# Side-chain substitutions in a nanobody against a bacterial DUF2200 protein

A surface that mixes hydrophobic and charged side chains poses a double problem: a binder must cover the nonpolar groups without leaving nearby charges cut off from both water and a partner. The site considered here, on a bacterial DUF2200 family protein, was of this kind, with isoleucines and valines lying among histidines, arginines and acidic residues on helices and loops.

Target sequence: MAGHRIFGTPFASIYPHYVAKAERKGQRREDVDLVVCWLTGYDAAGLERALTTEVDLETFFAEAPAVTPYATQITGLICGVRVEEVEDPLMQQIRWMDKLVDEVARGKKLGSVLRGDDVDAARVRAGLPAGTPSVGSRA

Starting nanobody (VHH), 117 residues: QWQLVESGGGLVQAGGSLRLSCTASGFTFSNFDYGWYRQTAGNEREWVALILYNGFSTYADSVKGRFTISRDNAKNTVYLQMNSLKPEDTAVYYCAAWDMYGTRESWGQGTPVTVSS

This is the structural model for those sequences.
């Protein structure tokens, strides 16, 4: 029979919950956007199109420009399930996204959330506003 | 053994309300996503509502604004509050559950709802 109903759920229906989770904890919407773009290879315009066209999660991930090469380092628990143990590829991508947003909401350092990737470079690739750089900060 | 049992169905007049319940037994309820479906004779099951482990919910267009899905992790129960019922809501309602790994899915036996005009 068909897979989990979430696959047919619009990304636009889930995104506000991600933002609300992060903002309730004092984190920025831009950092939610950063981790979603980093995971999927969408830039800000691509993310906006996904929101306005209400593309479902199956299509959102199928059309993702480039899943991050760091994806296999996204490990750990989300709601009692270890994300690295999820076997269905689409469910795993959804759980990766869930995990990254949870880490942003908890205030984990963005360099750690991006598994050691260059945060400033990731913002540039996504076309997101630059963070406030510290003097002498380099990746 | 993981099981889902629906209850709360019955006969109700148009414009009325019913609350369906789906009680889960077995593994940890809070780690699962849940949905409600409905089926009329001779037709395929139609999705009605989805609630995720984190409380996010979404609805089919035909029930938006009238139905509310919710979950009570302490009671291992998912609810479907159905308001402003119409004759076209007449169906057998089924609860479904999926684990977070995406490998297991389970269905209840169904609870019939009849909305009379």
């Amino acid at each position: 029979m068909a897979g989990h109903r979430i696959f047919g759920t619009p990304f636009a229906s889930i995104y506000p919950h991600y933002v609300a989770k992060a903002e309730r904890k004092g984190q920025r919407r831009e950092d939610v956007d950063l981790v979603v773009c980093w995971l999927t290879g969408y830039d800000a315009a691509g993310l906006e199109r996904a929101l306005t066209t209400e593309v479902d999660l199956e299509t959102f991930f199928a059309e993702a420009p480039a899943v991050t090469p760091y994806a296999t380092q996204i490990t750990g628990l989300i709601c009692g399930v270890r994300v690295e143990e999820v076997e269905d590829p689409l469910m795993q991508q959804i759980r990766w996204m869930d995990k990254l947003v949870d880490e942003v909401a908890r205030g984990k350092k963005l360099g750690s959330v991006l598994r050691g990737d260059d945060v400033d470079a990731a913002r540039v690739r996504a076309g997101l506003p630059a963070g406030t750089p510290s003097v002498g900060s380099r990746a | 053994q993981w099981q889902l049992v629906e209850s709360g169905g019955g006969l109700v007049q148009a414009g009325g309300s019913l609350r369906l319940s789906c009680t889960a037994s077995g593994f940890t309820f809070s780690n699962f996503d849940y949905g409600w479906y409905r089926q009329t004779a001779g037709n395929e099951r139609e999705w009605v509502a989805l609630i995720l482990y984190n409380g996010f919910s979404t609805y089919a267009d035909s029930v938006k604004g009238r139905f509310t899905i919710s979950r009570d992790n302490a009671k291992n129960t998912v609810y479907l509050q159905m308001n402003s019922l119409k004759p076209e809501d007449t169906a057998v309602y089924y609860c479904a559950a999926w684990d977070m790994y995406g490998t297991r899915e389970s269905w209840g036996q169904g609870t019939p709802v009849t909305v009379s005009s």

Residues are numbered sequentially along each chain, not by an antibody scheme. Every structure and outcome below reflects a computed picture of the interface, and none was measured at the bench. Each round made one substitution in the baseline, the best design up to that point. The starting design had no reliably predicted position on the target.

Round 1. The substitution L52→H put a polar ring in place of a leucine in the nanobody's CDR2, whose contacts could not be assigned in the starting model. The variant ranked lower and was set aside. Its placement was also uncertain, so no contact explained the loss.

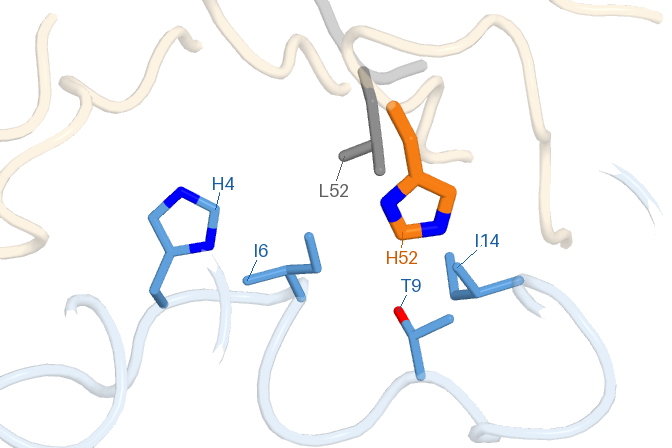
L52→H, with the old side chain in gray, the new one in orange, and target residues H4, I6, T9 and I14 in blue. These views use one predicted model apiece and draw its polar contacts as dashes; some don't hold up in repeat predictions, and the text doesn't count them.

Round 2. In CDR3, M100→S exchanged a long, nonpolar methionine, also without assignable contacts, for a small polar residue. The change was predicted to be neutral, and the baseline kept methionine. The modelled serine lay against target V81, a contact apparently too modest to give an advantage.

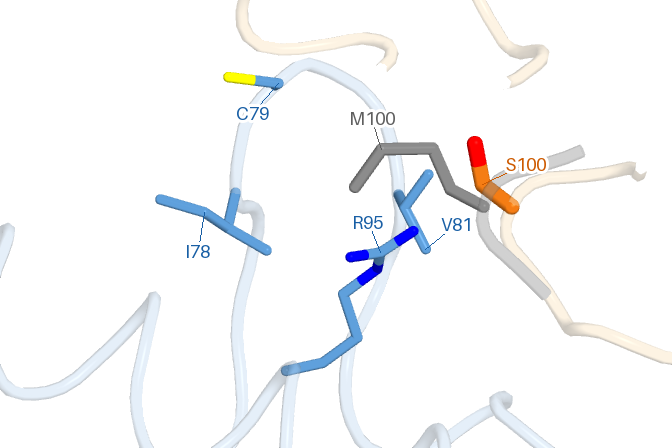
M100→S with target residues I78, C79, V81 and R95.

Round 3. W98→T replaced a bulky CDR3 tryptophan, whose partners were undefined, with a short, branched side chain. The result was a predicted loss, so tryptophan stayed. The variant could not be placed reliably, and the removal of a broad packing surface was only a possible cause.

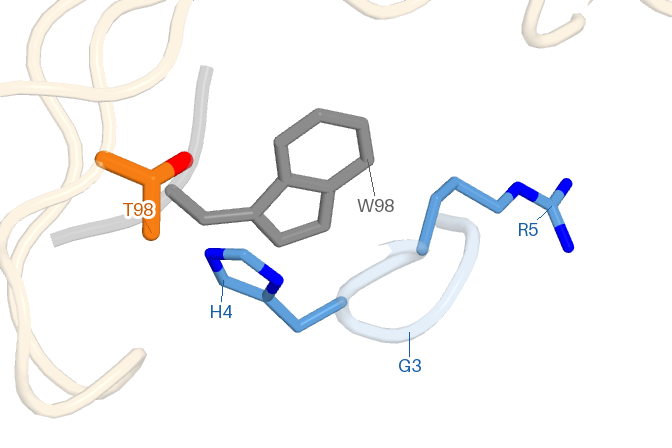
W98→T beside target residues G3, H4 and R5.

Round 4. M100→E introduced a negative charge at the CDR3 methionine, still without known partners. Predicted affinity fell, and the starting design remained the baseline. No dependable complex emerged, but since serine had been tolerated, charge seemed a likelier problem than polarity alone.

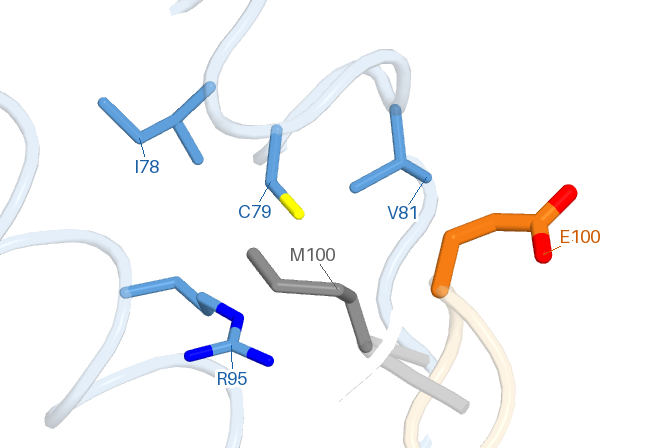
M100→E with target residues I78, C79, V81 and R95.

Round 5. L52→Y exchanged the CDR2 leucine, its contacts unresolved, for an aromatic ring bearing a hydroxyl. This was predicted to be advantageous, and the variant became the baseline. The nanobody now had a defined position, with Y52 touching target I6, I14, R95 and D98 and hydrogen bonding to the last two. In this background, tyrosine probably helped by engaging the nonpolar and charged parts of the site together.

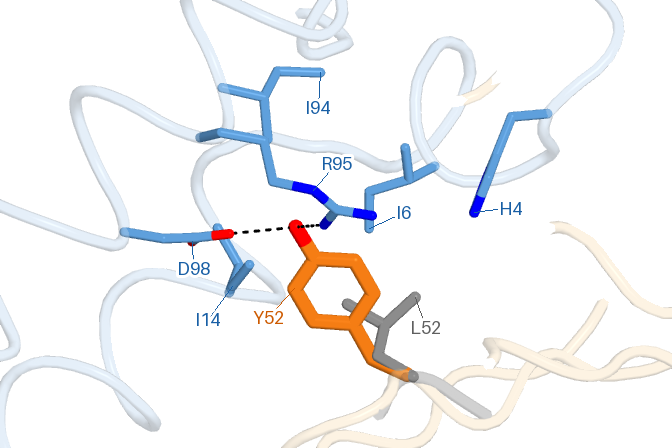
L52→Y among target residues H4, I6, I14, I94, R95 and D98.

Round 6. M100→D altered a methionine that now rested against target I78, C79, V81 and R95, with a backbone hydrogen bond to R95. The variant ranked far lower and was dropped. It no longer docked convincingly. As with glutamate, the likely difficulty was the cost of stripping water from a carboxylate in a largely hydrophobic patch, even with an arginine nearby.

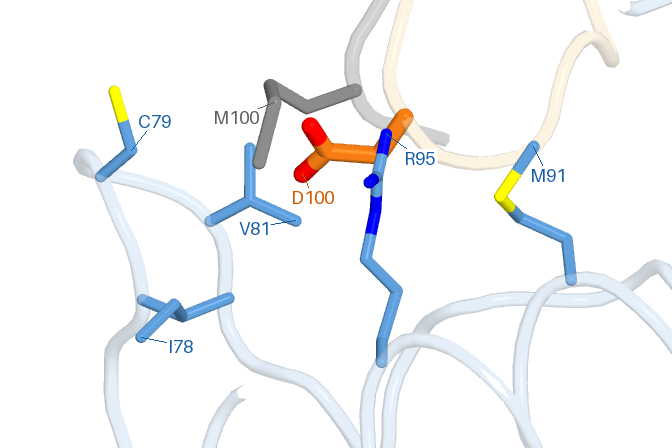
M100→D, overlaid on the baseline pose, with target residues I78, C79, V81, M91 and R95.

Round 7. F56→L removed a CDR2 ring that contacted target I6, T9, S13, I14 and H17. A large predicted loss followed, and phenylalanine was retained. The variant's orientation was uncertain. Leucine is hydrophobic too, but it presumably lacked the reach and flat face needed to cover this mostly helical surface.

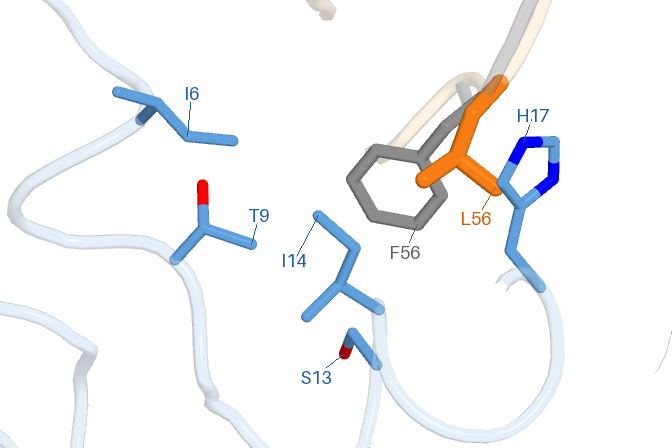
F56→L, overlaid on the baseline pose, with target residues I6, T9, S13, I14 and H17.

Round 8. Y53→L changed a CDR2 tyrosine that lay against target I78, C79, R95 and D98 and hydrogen bonded to D98. The substitution was predicted to be deleterious and was not kept. No trustworthy contacts remained to inspect, but leucine's inability to donate that hydrogen bond offered a plausible reason.

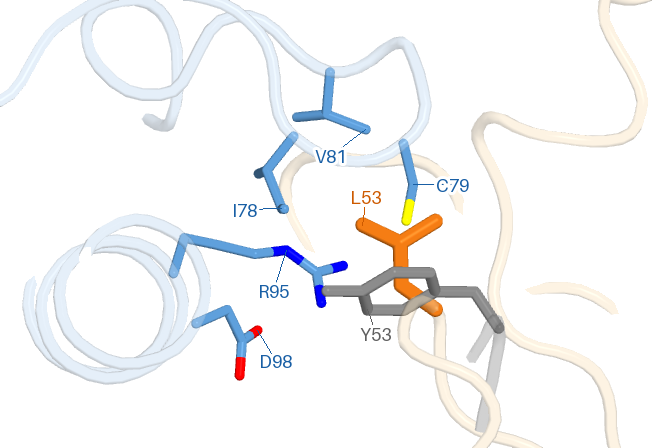
Y53→L with target residues I78, C79, V81, R95 and D98.

Round 9. E105→V replaced a CDR3 glutamate that only grazed target G3. Predicted affinity fell sharply, leaving the baseline unchanged. The model lost its defined binding mode, which so slight a contact could not explain. An effect on the shape of the loop was one possibility.

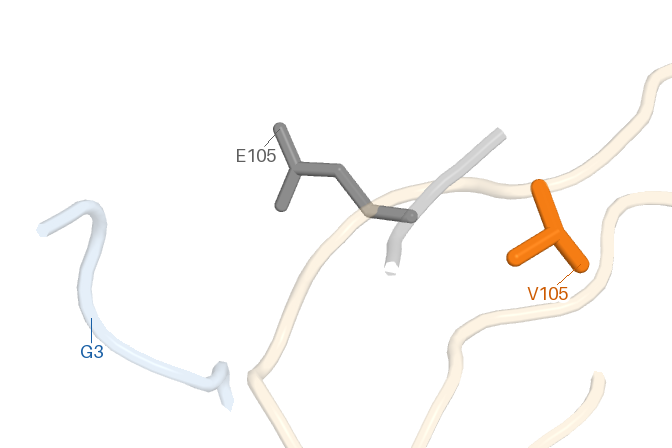
E105→V near target residue G3.

Round 10. G55→Q added a side chain to a CDR2 glycine at the edge of contact with target H17. It was predicted to be severely damaging, and glycine stayed. The variant had no reliable placement, and the contacts gave no explanation. Glycine permits backbone angles that strain other residues, so the loop may have needed it to turn.

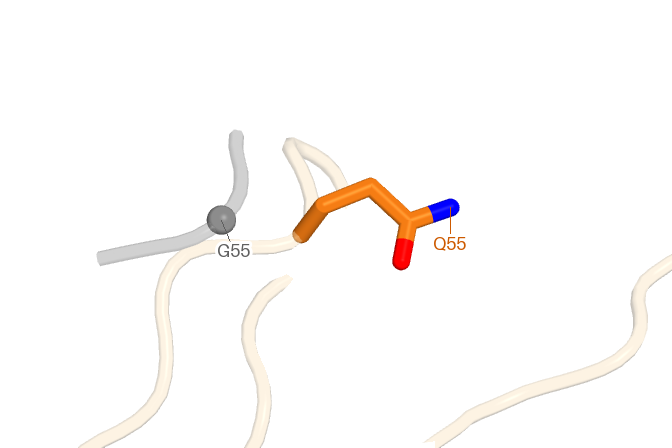
G55→Q, with no target residue close enough to be drawn.

Round 11. Y53→F kept the ring that met target I78, C79, R95 and D98 but deleted its hydroxyl. This variant ranked far lower and was discarded. Its position on the target became uncertain. Together with round 8, the result implicated the hydrogen bond to D98, although the contacts did not show why phenylalanine cost more than leucine.

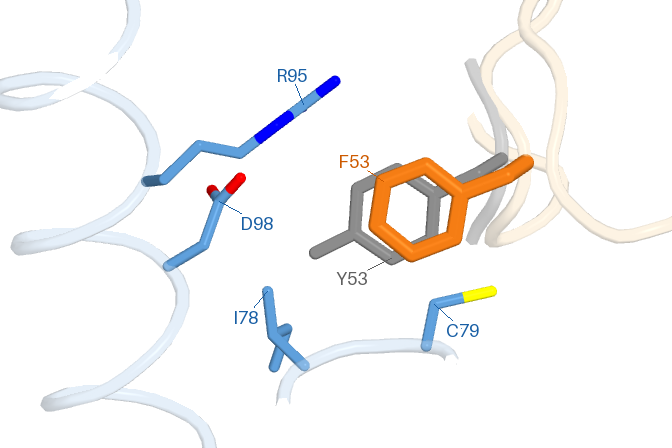
Y53→F, overlaid on the baseline pose, with target residues I78, C79, R95 and D98.

Round 12. M100→F placed an aromatic ring where methionine touched target I78, C79, V81 and R95. Predicted affinity rose greatly, and the new baseline carried both Y52 and F100. The ring kept the contacts with I78, V81 and R95, gave up C79 and reached V86, while the backbone hydrogen bond to R95 persisted. A larger, more rigid hydrophobic group probably fitted these aliphatic loop residues better than flexible methionine did.

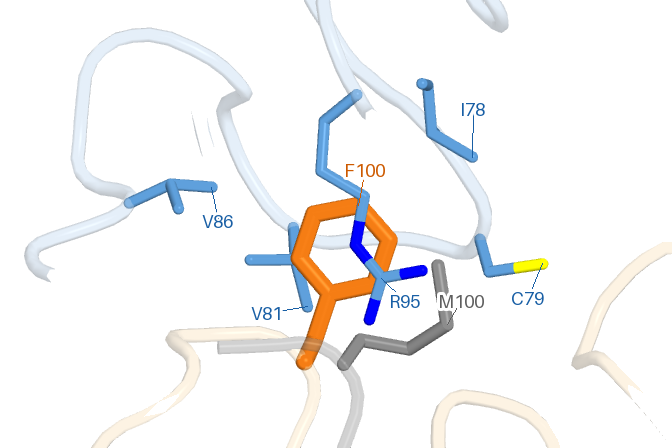
M100→F with target residues I78, C79, V81, V86 and R95.

Round 13. L50→I substituted an isomer for the CDR2 leucine that sat against target R5 and I6. The predicted loss was large, so leucine remained. The complex could no longer be modelled with confidence. Since size and hydrophobicity hardly changed, branching closer to the backbone was the probable obstacle.

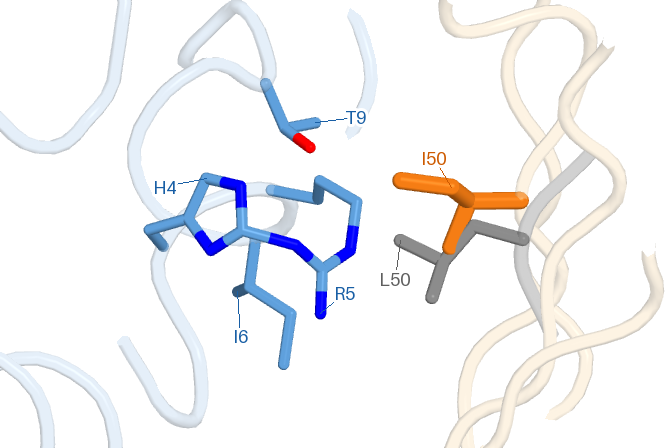
L50→I beside target residues H4, R5, I6 and T9.

Round 14. Y101→F took the hydroxyl from a CDR3 tyrosine that contacted target V81, E85 and V86 and made backbone-to-backbone hydrogen bonds with E87 and D88. The change was predicted to be strongly deleterious and was rejected. No clear binding mode survived. Phenylalanine could in principle have preserved both the ring packing and the backbone bonds, so these contacts left the result unexplained.

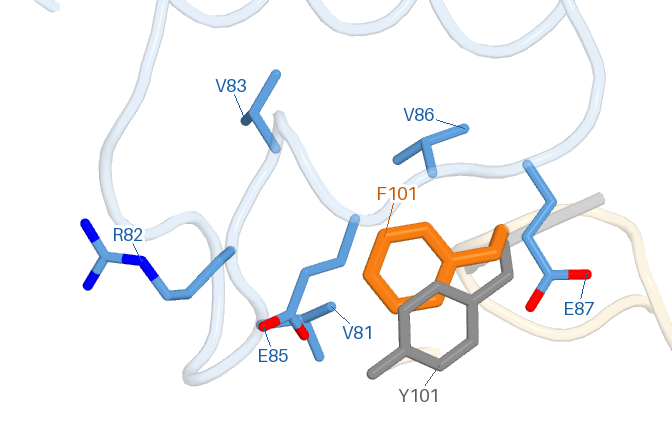
Y101→F, overlaid on the baseline pose, with target residues V81, R82, V83, E85, V86 and E87.

Round 15. W98→Q put a flexible amide in place of the CDR3 indole, now seen lying against target H4 and R5. The variant ranked far below the baseline, which kept tryptophan. Like the threonine variant of round 3, it lacked a dependable placement. Both results suggested that the target's histidine and arginine were better matched by a broad aromatic face than by a smaller polar group.

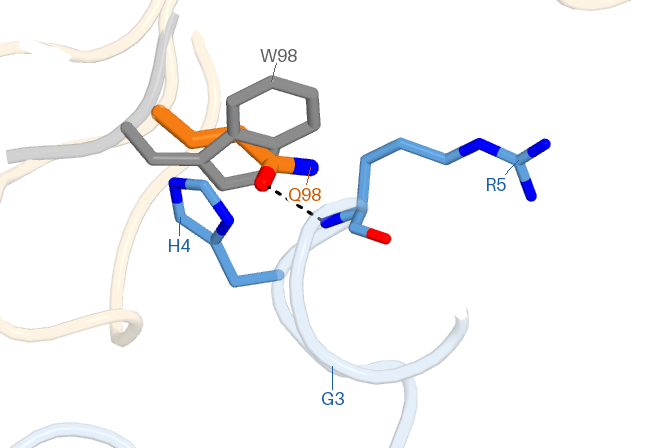
W98→Q beside target residues G3, H4 and R5.

Round 16. Y52→L restored the starting leucine where tyrosine touched target I6, I14 and D98 and hydrogen bonded to R95 and D98. The outcome was a predicted gain, and this variant became the baseline. L52 contacted only I6, but its neighbours found new partners. Nanobody F56 left target I6, T9 and S13 and gained Y18, while nanobody S57 formed a backbone hydrogen bond to target H17. Tyrosine had helped alongside M100, but with F100 anchoring CDR3, the smaller leucine may have let CDR2 settle more favorably against the helix.

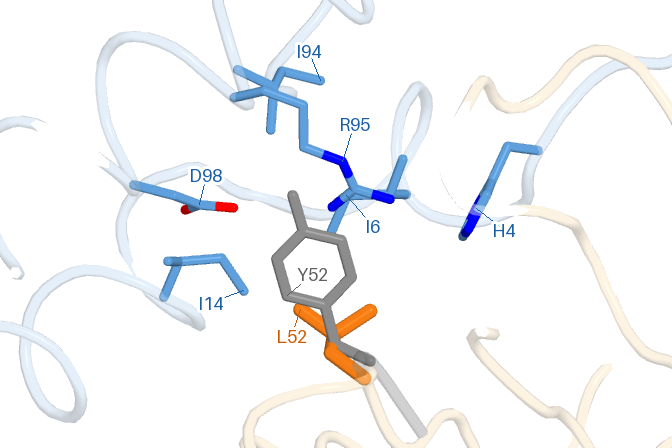
Y52→L among target residues H4, I6, I14, I94, R95 and D98.

The design from round 16 was the best overall. It ranked far higher than the start and had a confidently predicted interface. Because position 52 had returned to leucine, its only net substitution was M100→F.

Final sequence: QWQLVESGGGLVQAGGSLRLSCTASGFTFSNFDYGWYRQTAGNEREWVALILYNGFSTYADSVKGRFTISRDNAKNTVYLQMNSLKPEDTAVYYCAAWDFYGTRESWGQGTPVTVSS

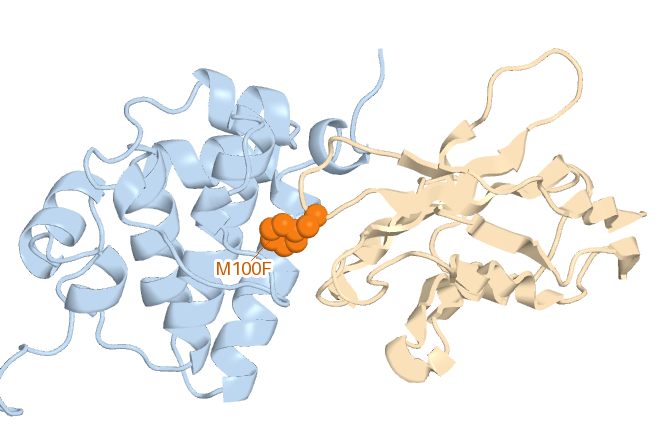
The final complex, with the target in pale blue, the nanobody in pale orange and the side chain introduced by M100→F as orange spheres.

For this target, the predictions favored aromatic side chains over the hydrophobic patches, with polar partners for the adjoining charges. Nanobody position 100 was best served by phenylalanine, covering target I78, V81, V86 and R95. Nearby, nanobody Y101 met target V81, E85 and V86, and nanobody Y53 combined ring packing with a hydrogen bond to target D98. The target's N-terminal segment favored the broad ring of nanobody W98 and the particular shape of L50, while the helix bearing target I14, H17 and Y18 favored a ring at nanobody position 56. In the final model, nanobody D33 also formed a salt bridge with target R95 and a hydrogen bond to H4, and nanobody N31 and W47 touched target V81 and R5 respectively, although none of these positions was varied.

The predictions disfavored acidic residues at nanobody position 100, smaller nonaromatic residues at 56 and 98, isoleucine at 50, and removal of the hydroxyl at 53 or 101. They also penalized G55→Q and E105→V, despite the scant contact at those positions. At position 52, histidine ranked lower in the one background tried, and the preferred residue depended on CDR3: tyrosine with M100, but leucine with F100.